Scientist: The site on this Sushi domain-containing protein mixes exposed aromatic rings with charged side chains and open backbone groups. How does a helical minibinder cover the greasy parts while satisfying the polar ones?

The target is EFISSDMPVFVKARLKSGGTRFQLNDQLDFECLDGYESRLGHTTGSIVCGNTGWSDTPTCYDEGKCGPPPPIENGDITSFPLKAYAPGSSVEYRCQTFYALHGNSTIICSNGQWSEPPKCLDACVISEEIMEKHNIQLRWRHEKKFYSRTGDIIEFMCKVGYHRKSQGDSFRTTCQEGKLMYPTCV

The starting binder is DDEFDREFERELRREYEEEMRRLVRQALRLAPRNARRIRRLARRNRREFEREMRLVRQSTNNPFVRQILQVRTANRLNRRHKRELQRVIDA

The predicted pose of the binder on its target:
């Protein structure tokens, strides 16, 4: 007799033909959404109504295409995003000026997934206010930039007339994701 | 000091021009029917970049503050100008 009026859950697929009520051994035909295929590589498929429910979930899989590349903080891809990318496609990221790229600048689409995108690590901006408060100055004040990238070493020295507050303070400090440790002179 | 500031600004300009040149080439390939509009937008955006950087240079005599403002302005304009090109491509 009649066993179920419940429709199965479709995954990246839609009903191709059939009604809303099914008998034992009736077949439901489905078709994959554009850009998807069955496990066997076809764009259509069937499932059968059995005595315990549907024989399977009508499921289609990405043909290995990827959607738009993932966004990242303080950077972007160097191209205009597409809605879909074929397997083997690649995109390149670039960080905003003075953000340091960490990881692989290029990601690749494989099996519907992008590889791991890079991160853009914060630059350090040297604070004139903090240097004045701590009675220090840049050792490299004739060099070019008050910006540094993560990983760069910044060297300080005491202003004339001051000496180190602590022998343990490092006057060579490393920029770490926008953070600097400022030594102190008294 | 003035020489340092001019070199810093030239570096920012060079980076902007390289990025925009790359994007414009892509835009022309993606939307050749809009080529005239794309080129006009690119020229206007370049003039805006120069104007905004000049305004920043004139806004302060403090080199720390100037560099901060220059970097922030260049990054903001890069993002905005890319978005404007995207809208022409999508139109």
């Amino acid at each position: 007799e009649f066993i179920s009026s419940d429709m199965p859950v479709f995954v990246k697929a839609r009903l191709k033909s059939g009604g809303t009520r099914f008998q034992l051994n009736d077949q439901l035909d489905f078709e994959c959404l554009d850009g998807y295929e069955s496990r066997l590589g076809h764009t259509t498929g069937s499932i059968v109504c059995g005595n315990t429910g549907w024989s399977d979930t009508p499921t289609c899989y990405d043909e290995g295409k990827c959607g738009p590349p993932p966004p990242i903080e303080n950077g972007d891809i160097t191209s205009f995003p597409l809605k879909a990318y074929a397997p083997g496609s690649s995109v390149e990221y670039r960080c905003q000026t003075f953000y340091a790229l960490h990881g692989n600048s290029t990601i690749i689409c494989s099996n519907g997934q992008w590889s791991e995108p890079p991160k853009c690590l914060d630059a350090c901006v040297i604070s004139e206010e903090i240097m004045e408060k701590h009675n220090i100055q840049l050792r490299w004040r004739h060099e070019k930039k008050f910006y540094s990238r993560t990983g760069d070493i910044i060297e300080f020295m005491c202003k004339v007339g001051y000496h180190r507050k602590s022998q343990g303070d490092s006057f060579r400090t490393t920029c770490q994701e926008g953070k600097l440790m400022y030594p102190t002179c008294v | 000091d003035d020489e340092f500031d001019r070199e810093f600004e030239r570096e920012l300009r060079r980076e902007y021009e390289e990025e925009m040149r790359r994007l414009v080439r892509q835009a022309l390939r993606l939307a050749p029917r809009n080529a005239r509009r794309i080129r006009r937008l690119a020229r206007r955006n370049r003039r805006e970049f120069e104007r905004e950087m000049r305004l920043v240079r004139q806004s302060t005599n403090n080199p720390f503050v100037r560099q901060i403002l220059q970097v922030r302005t260049a990054n903001r304009l890069n993002r905005r100008h890319k978005r404007e090109l995207q809208r022409v491509i999508d139109a």

Colleague: Mainly with helices 1 and 3. Both surround the target's F80 and reach its F98, while helix 3 also covers its F146 and Y147. Every structure and binding outcome here is computed, not measured.

Scientist: With the starting design as the reference, do L23->Y and N75->L hurt binding?

Colleague: Yes, predicted binding falls sharply, and no reliable pose emerges. The binder's L23 lay against the target's F80, and its N75, in helix 3, hydrogen-bonded to the target's T97. Leucine cannot make those side-chain bonds and tyrosine may crowd F80, so either could be responsible.

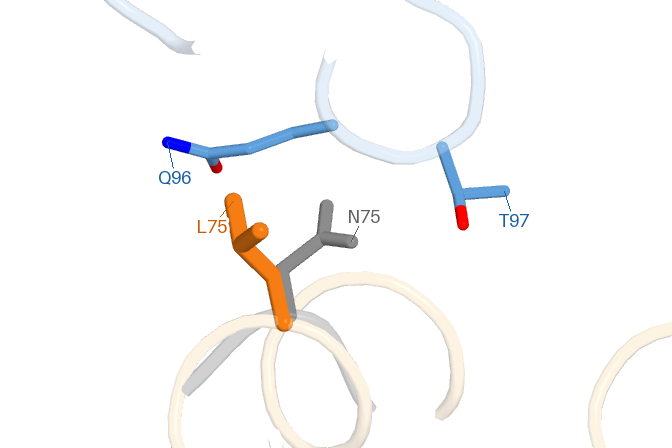
N75->L near the target's Q96 and T97, overlaid on the earlier pose, with the old side chain gray, the new one orange and target residues blue. Throughout, dashed lines are the polar contacts of just the one model drawn; only those that persist from model to model count as bonds in the text.

Scientist: Is the variant with N75->E and Q86->P worse than the reference?

Colleague: Yes, it is predicted to be far worse, with no trustworthy placement. Glutamate lacks asparagine's hydrogen-bond donor, and proline may distort helix 3 where the binder's Q86 touched the target's F80.

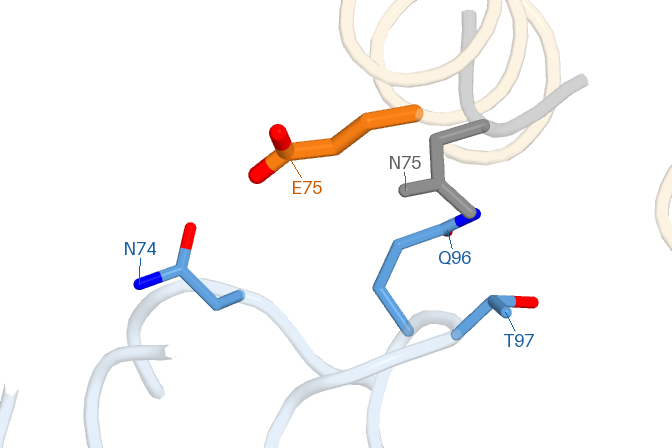
N75->E with the target's N74, Q96 and T97.

Scientist: Tell me whether F8->V, A27->I, N75->S and Q86->E affect binding.

Colleague: They seem to: modelled binding weakens greatly, leaving the pose uncertain. Valine may be too small to cover the target's F98 as the binder's F8 did, and serine too short to reach the target's T97. The other substitutions add bulk and charge beside the target's F80.

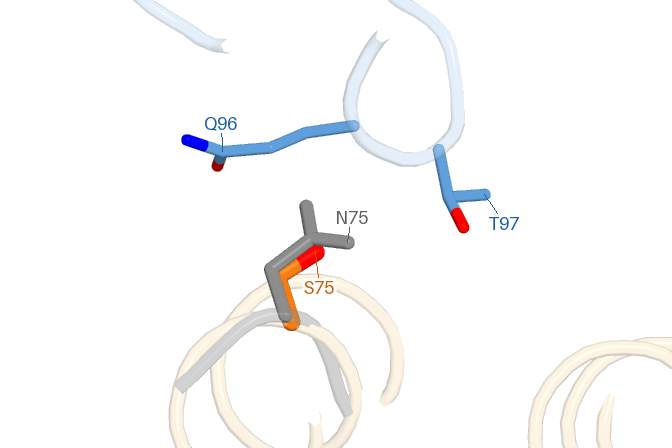
N75->S overlaid on the earlier pose, with the target's Q96 and T97.

Scientist: Does the variant with F64->Q and A74->L show enhanced affinity?

Colleague: Yes, predicted affinity improves, and this becomes the reference. In helix 3, F64 lay against the target's I126, E128, M131 and F146. Glutamine still touches E128 and F146 and hydrogen-bonds to the I126 backbone, which may suit this partly polar patch. The binder's L74 reaches the target's T97, where alanine made no steady contact. Either could account for the gain.

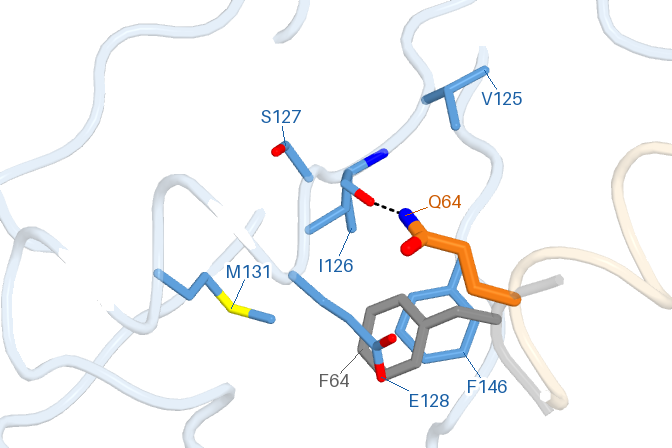
F64->Q with the target's V125 through E128, M131 and F146.

Scientist: Do L12->V, I68->L, K82->W and Q86->G hurt binding?

Colleague: Yes, predicted binding weakens. The binder's K82 formed a salt bridge with the target's D76 and bonded to the backbone of its I77 and S79. Tryptophan packs there but keeps only the S79 bond, although the binder's R79 picks up D76. Glycine hardly reaches the target's F80, L68 loses its V125, and V12 drops a faint contact with its T97.

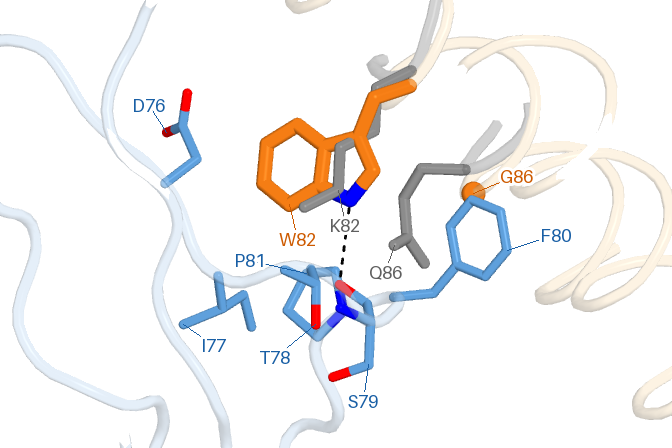
K82->W and Q86->G with the target's D76 through P81.

Scientist: Is the variant with R22->W, Q26->I, K82->H and Q86->M worse?

Colleague: Yes, much worse in the prediction, without a dependable pose. Isoleucine cannot reproduce the bond from the binder's Q26 to the target's T78 backbone, and histidine is a short, mostly neutral replacement for lysine. Lost polar anchors may explain it, though the other substitutions could contribute.

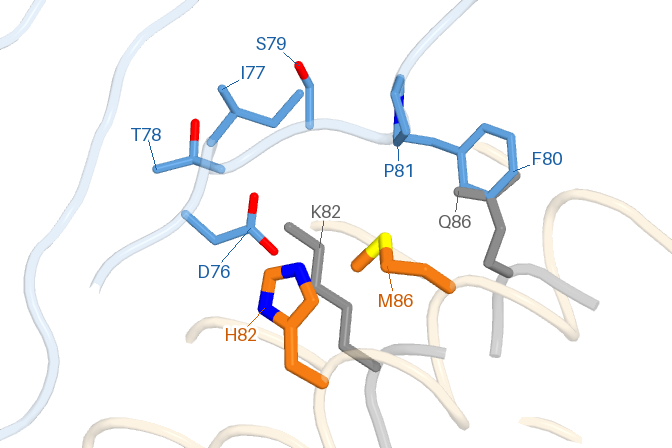
K82->H and Q86->M with the target's D76 through P81.

Scientist: Tell me whether D1->L, F4->M, N75->T and Q86->D affect binding.

Colleague: They seem to: computed binding drops steeply, and the pose is unresolved. The binder's D1 paired with the target's K144, which leucine cannot do, and its F4 packed nearby. Threonine and aspartate also shorten the side chains facing the target's T97 and F80. No single cause stands out.

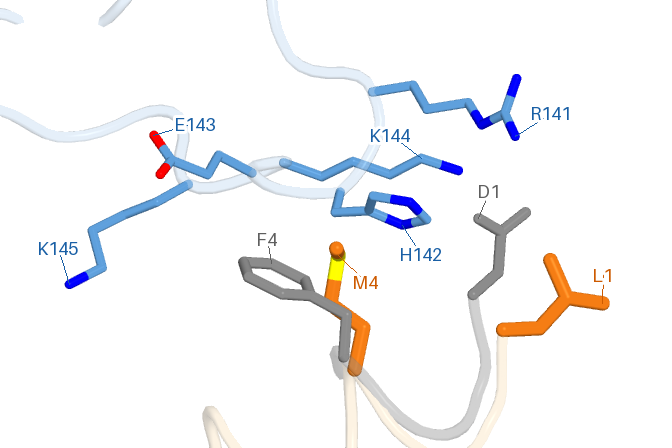
F4->M and D1->L overlaid on the earlier pose, with the target's R141 through K145.

Scientist: Does the variant with R22->E, K82->R, L85->M and Q86->N show enhanced affinity?

Colleague: No, predicted affinity is greatly diminished. E22 removes a like-charge pairing with the target's R94 but gains no steady contact, while M85 and N86 still touch the target's F80. R82 bonds to the target's backbone without bridging to its D76, suggesting that positive charge alone may not replace lysine's geometry.

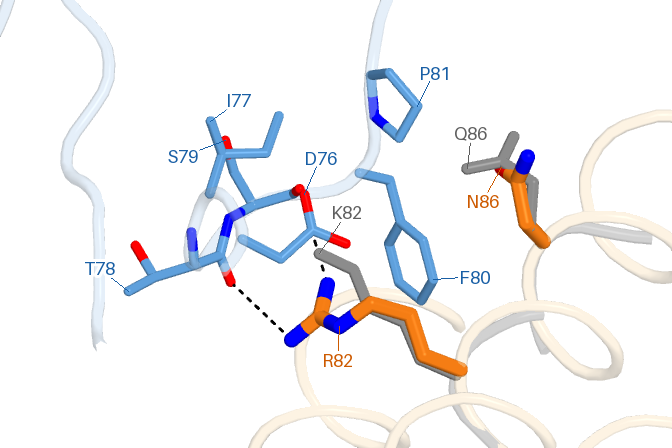
K82->R and Q86->N with the target's D76 through P81.

Scientist: Do F4->Y and L12->F hurt binding?

Colleague: Yes, modelled binding is weaker. In helix 1, Y4 keeps phenylalanine's packing against the target's K144 and K145. F12 lies against the target's T97 and F98, where leucine only grazed T97. These contacts don't explain the loss.

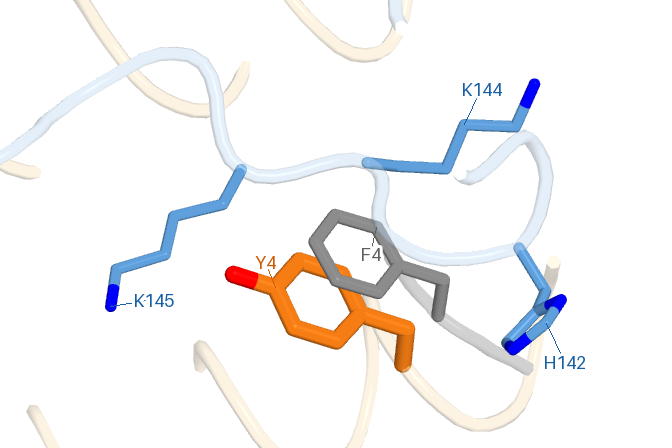
F4->Y with the target's H142, K144 and K145.

Scientist: Is the variant with F8->I, L30->I, Q67->Y and V71->K worse?

Colleague: No, it is predicted to be equivalent, so the reference stays. The pose shifts. Y67 exchanges glutamine's bonds to the target's backbone for packing on its F98 and V125, and K71 leaves the target's Y147 and pairs with its D122. I8 loses the target's K145, and I30 only brushes its F80. Gains and losses may cancel.

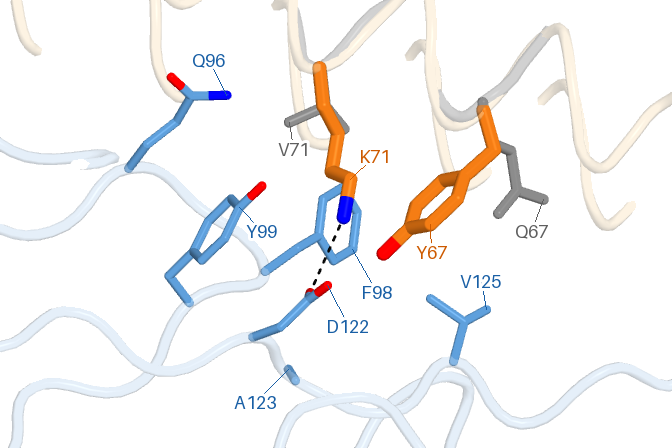
V71->K and Q67->Y, with the old binder overlaid on the new pose, beside the target's Q96, F98, Y99, D122, A123 and V125.

Scientist: Tell me whether F4->Y, V71->W, R79->N and I89->L affect binding.

Colleague: They don't appear to in the prediction, and none is kept. V71 touched the target's F98 and Y147, whereas tryptophan spreads across its T97, F98, Y99 and F146. N79 and L89 behave much like their predecessors. Lost contacts with the target's K145, including the salt bridge from the binder's E11, may offset the broader packing.

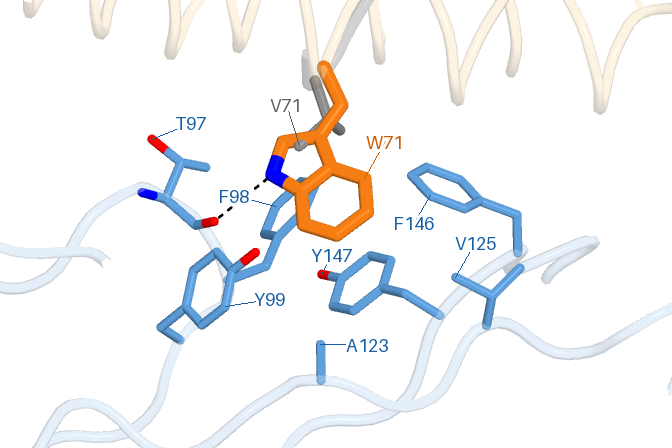
V71->W with the target's T97, F98, Y99, A123, V125, F146 and Y147.

Scientist: Does the variant with F4->Y, Q26->D, A27->P and Q64->H show enhanced affinity?

Colleague: No, expected affinity is far lower, and no credible pose forms. Proline may disrupt helix 1 beside the target's F80, while D26 and H64 replace glutamines that bonded to the target's backbone.

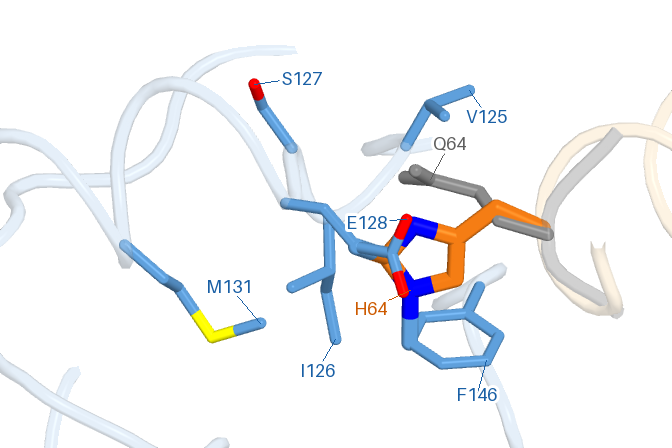
Q64->H with the target's V125 through E128, M131 and F146.

Scientist: Do L12->V and L30->Y hurt binding?

Colleague: Yes, they weaken predicted binding. Y30 packs against the target's F80 as leucine did, and V12 loses only a marginal touch on the target's T97. The contacts offer no clear explanation.

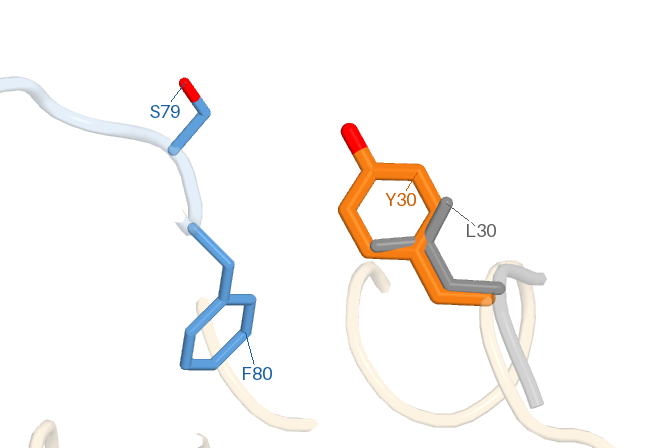
L30->Y with the target's S79 and F80.

Scientist: Is the variant with F4->D and E19->Q worse?

Colleague: No, modelled binding is about equal, and the reference stands. D4 keeps contact with the target's K144 but not its K145, and neutral Q19 gives up a salt bridge to its R94. The ring and that bridge seem dispensable, unless the substitutions compensate for each other.

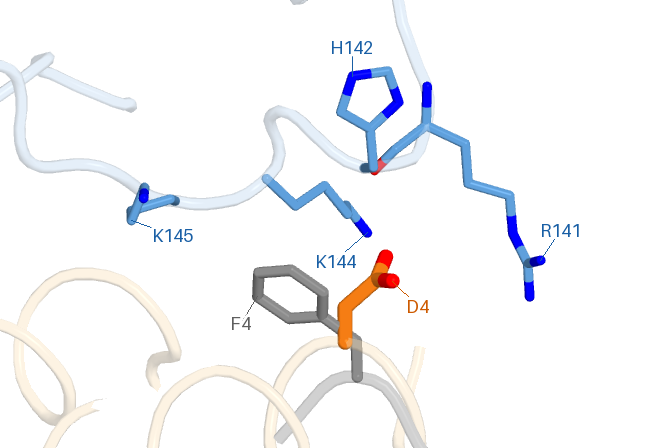
F4->D with the target's R141, H142, K144 and K145.

Scientist: Tell me whether F4->Y, E15->V, R22->K and L85->A affect binding.

Colleague: They seem to: predicted binding weakens greatly. V15 loses glutamate's hydrogen bond to the target's T97, A85 offers less surface to its F80, and K22 remains a like charge near its R94. The binder's E11 also loses its salt bridge, and Q67 a backbone bond. These losses may add up.

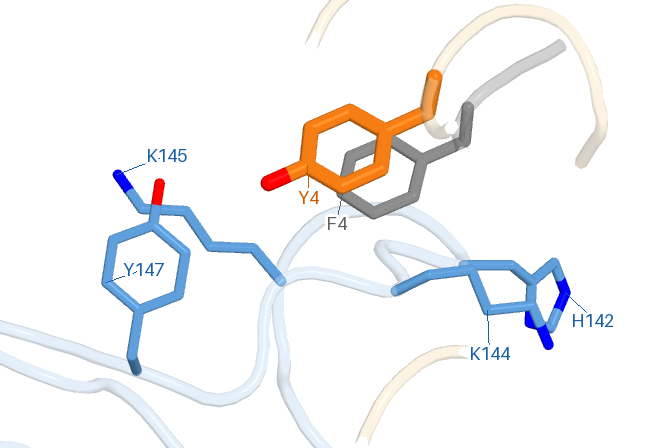
F4->Y with the target's H142, K144, K145 and Y147.

Scientist: Does the variant with F4->A, V56->I, P63->S and I68->V show enhanced affinity?

Colleague: Yes, predicted affinity rises, and these substitutions are kept. S63 rests against the target's F146, which proline only skimmed, and the binder's N62 gains a hydrogen bond to the target's E128. A4 hardly touches the target, V68 keeps its Y147 but loses V125, and I56 in helix 2 makes no steady contact. The binder's E15 and Q64 lose their bonds to T97 and I126. Helix 3 may seat better, but no substitution can be credited alone.

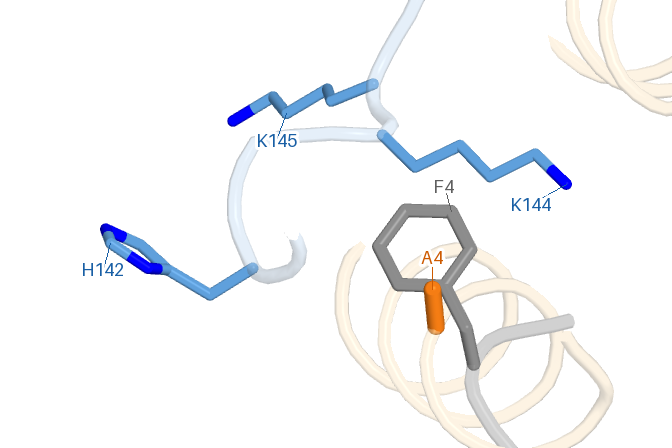
F4->A with the target's H142, K144 and K145.

Scientist: Which design is best overall?

Colleague: That one, carrying F4->A, V56->I, P63->S, F64->Q, I68->V and A74->L. It has a confidently modelled interface and is predicted to bind far better than the start.

Its sequence is DDEADREFERELRREYEEEMRRLVRQALRLAPRNARRIRRLARRNRREFEREMRLIRQSTNNSQVRQVLQVRTLNRLNRRHKRELQRVIDA

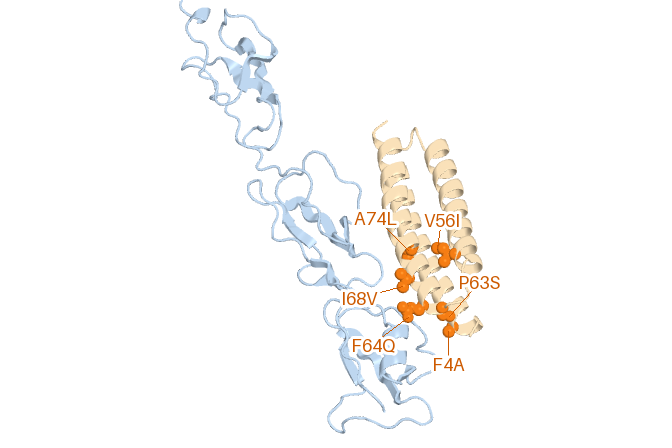
The final complex, with the target pale blue, the binder pale orange and side chains that differ from the start as orange spheres.

Scientist: So what does this target want from a binder?

Colleague: The predictions favor surrounding its F80 with the binder's L23, A27, L30, L85 and I89, mostly aliphatic side chains, flanked by Q26 and Q86. The binder's F8, V68 and V71 cover the target's F98 and Y147, and L74 meets its T97. Polar binder residues complete the fit: K82 at the target's D76, N75 and Q67 at its backbone, N62 and Q64 at its E128, and glutamates at its K145 and R94.

They argue against replacing the binder's N75, K82 or Q86, or putting prolines within the contacting helices, although those changes always came with others. Extra aromatic bulk brings no predicted gain in these variants, and the best design does without the rings at binder positions 4 and 64.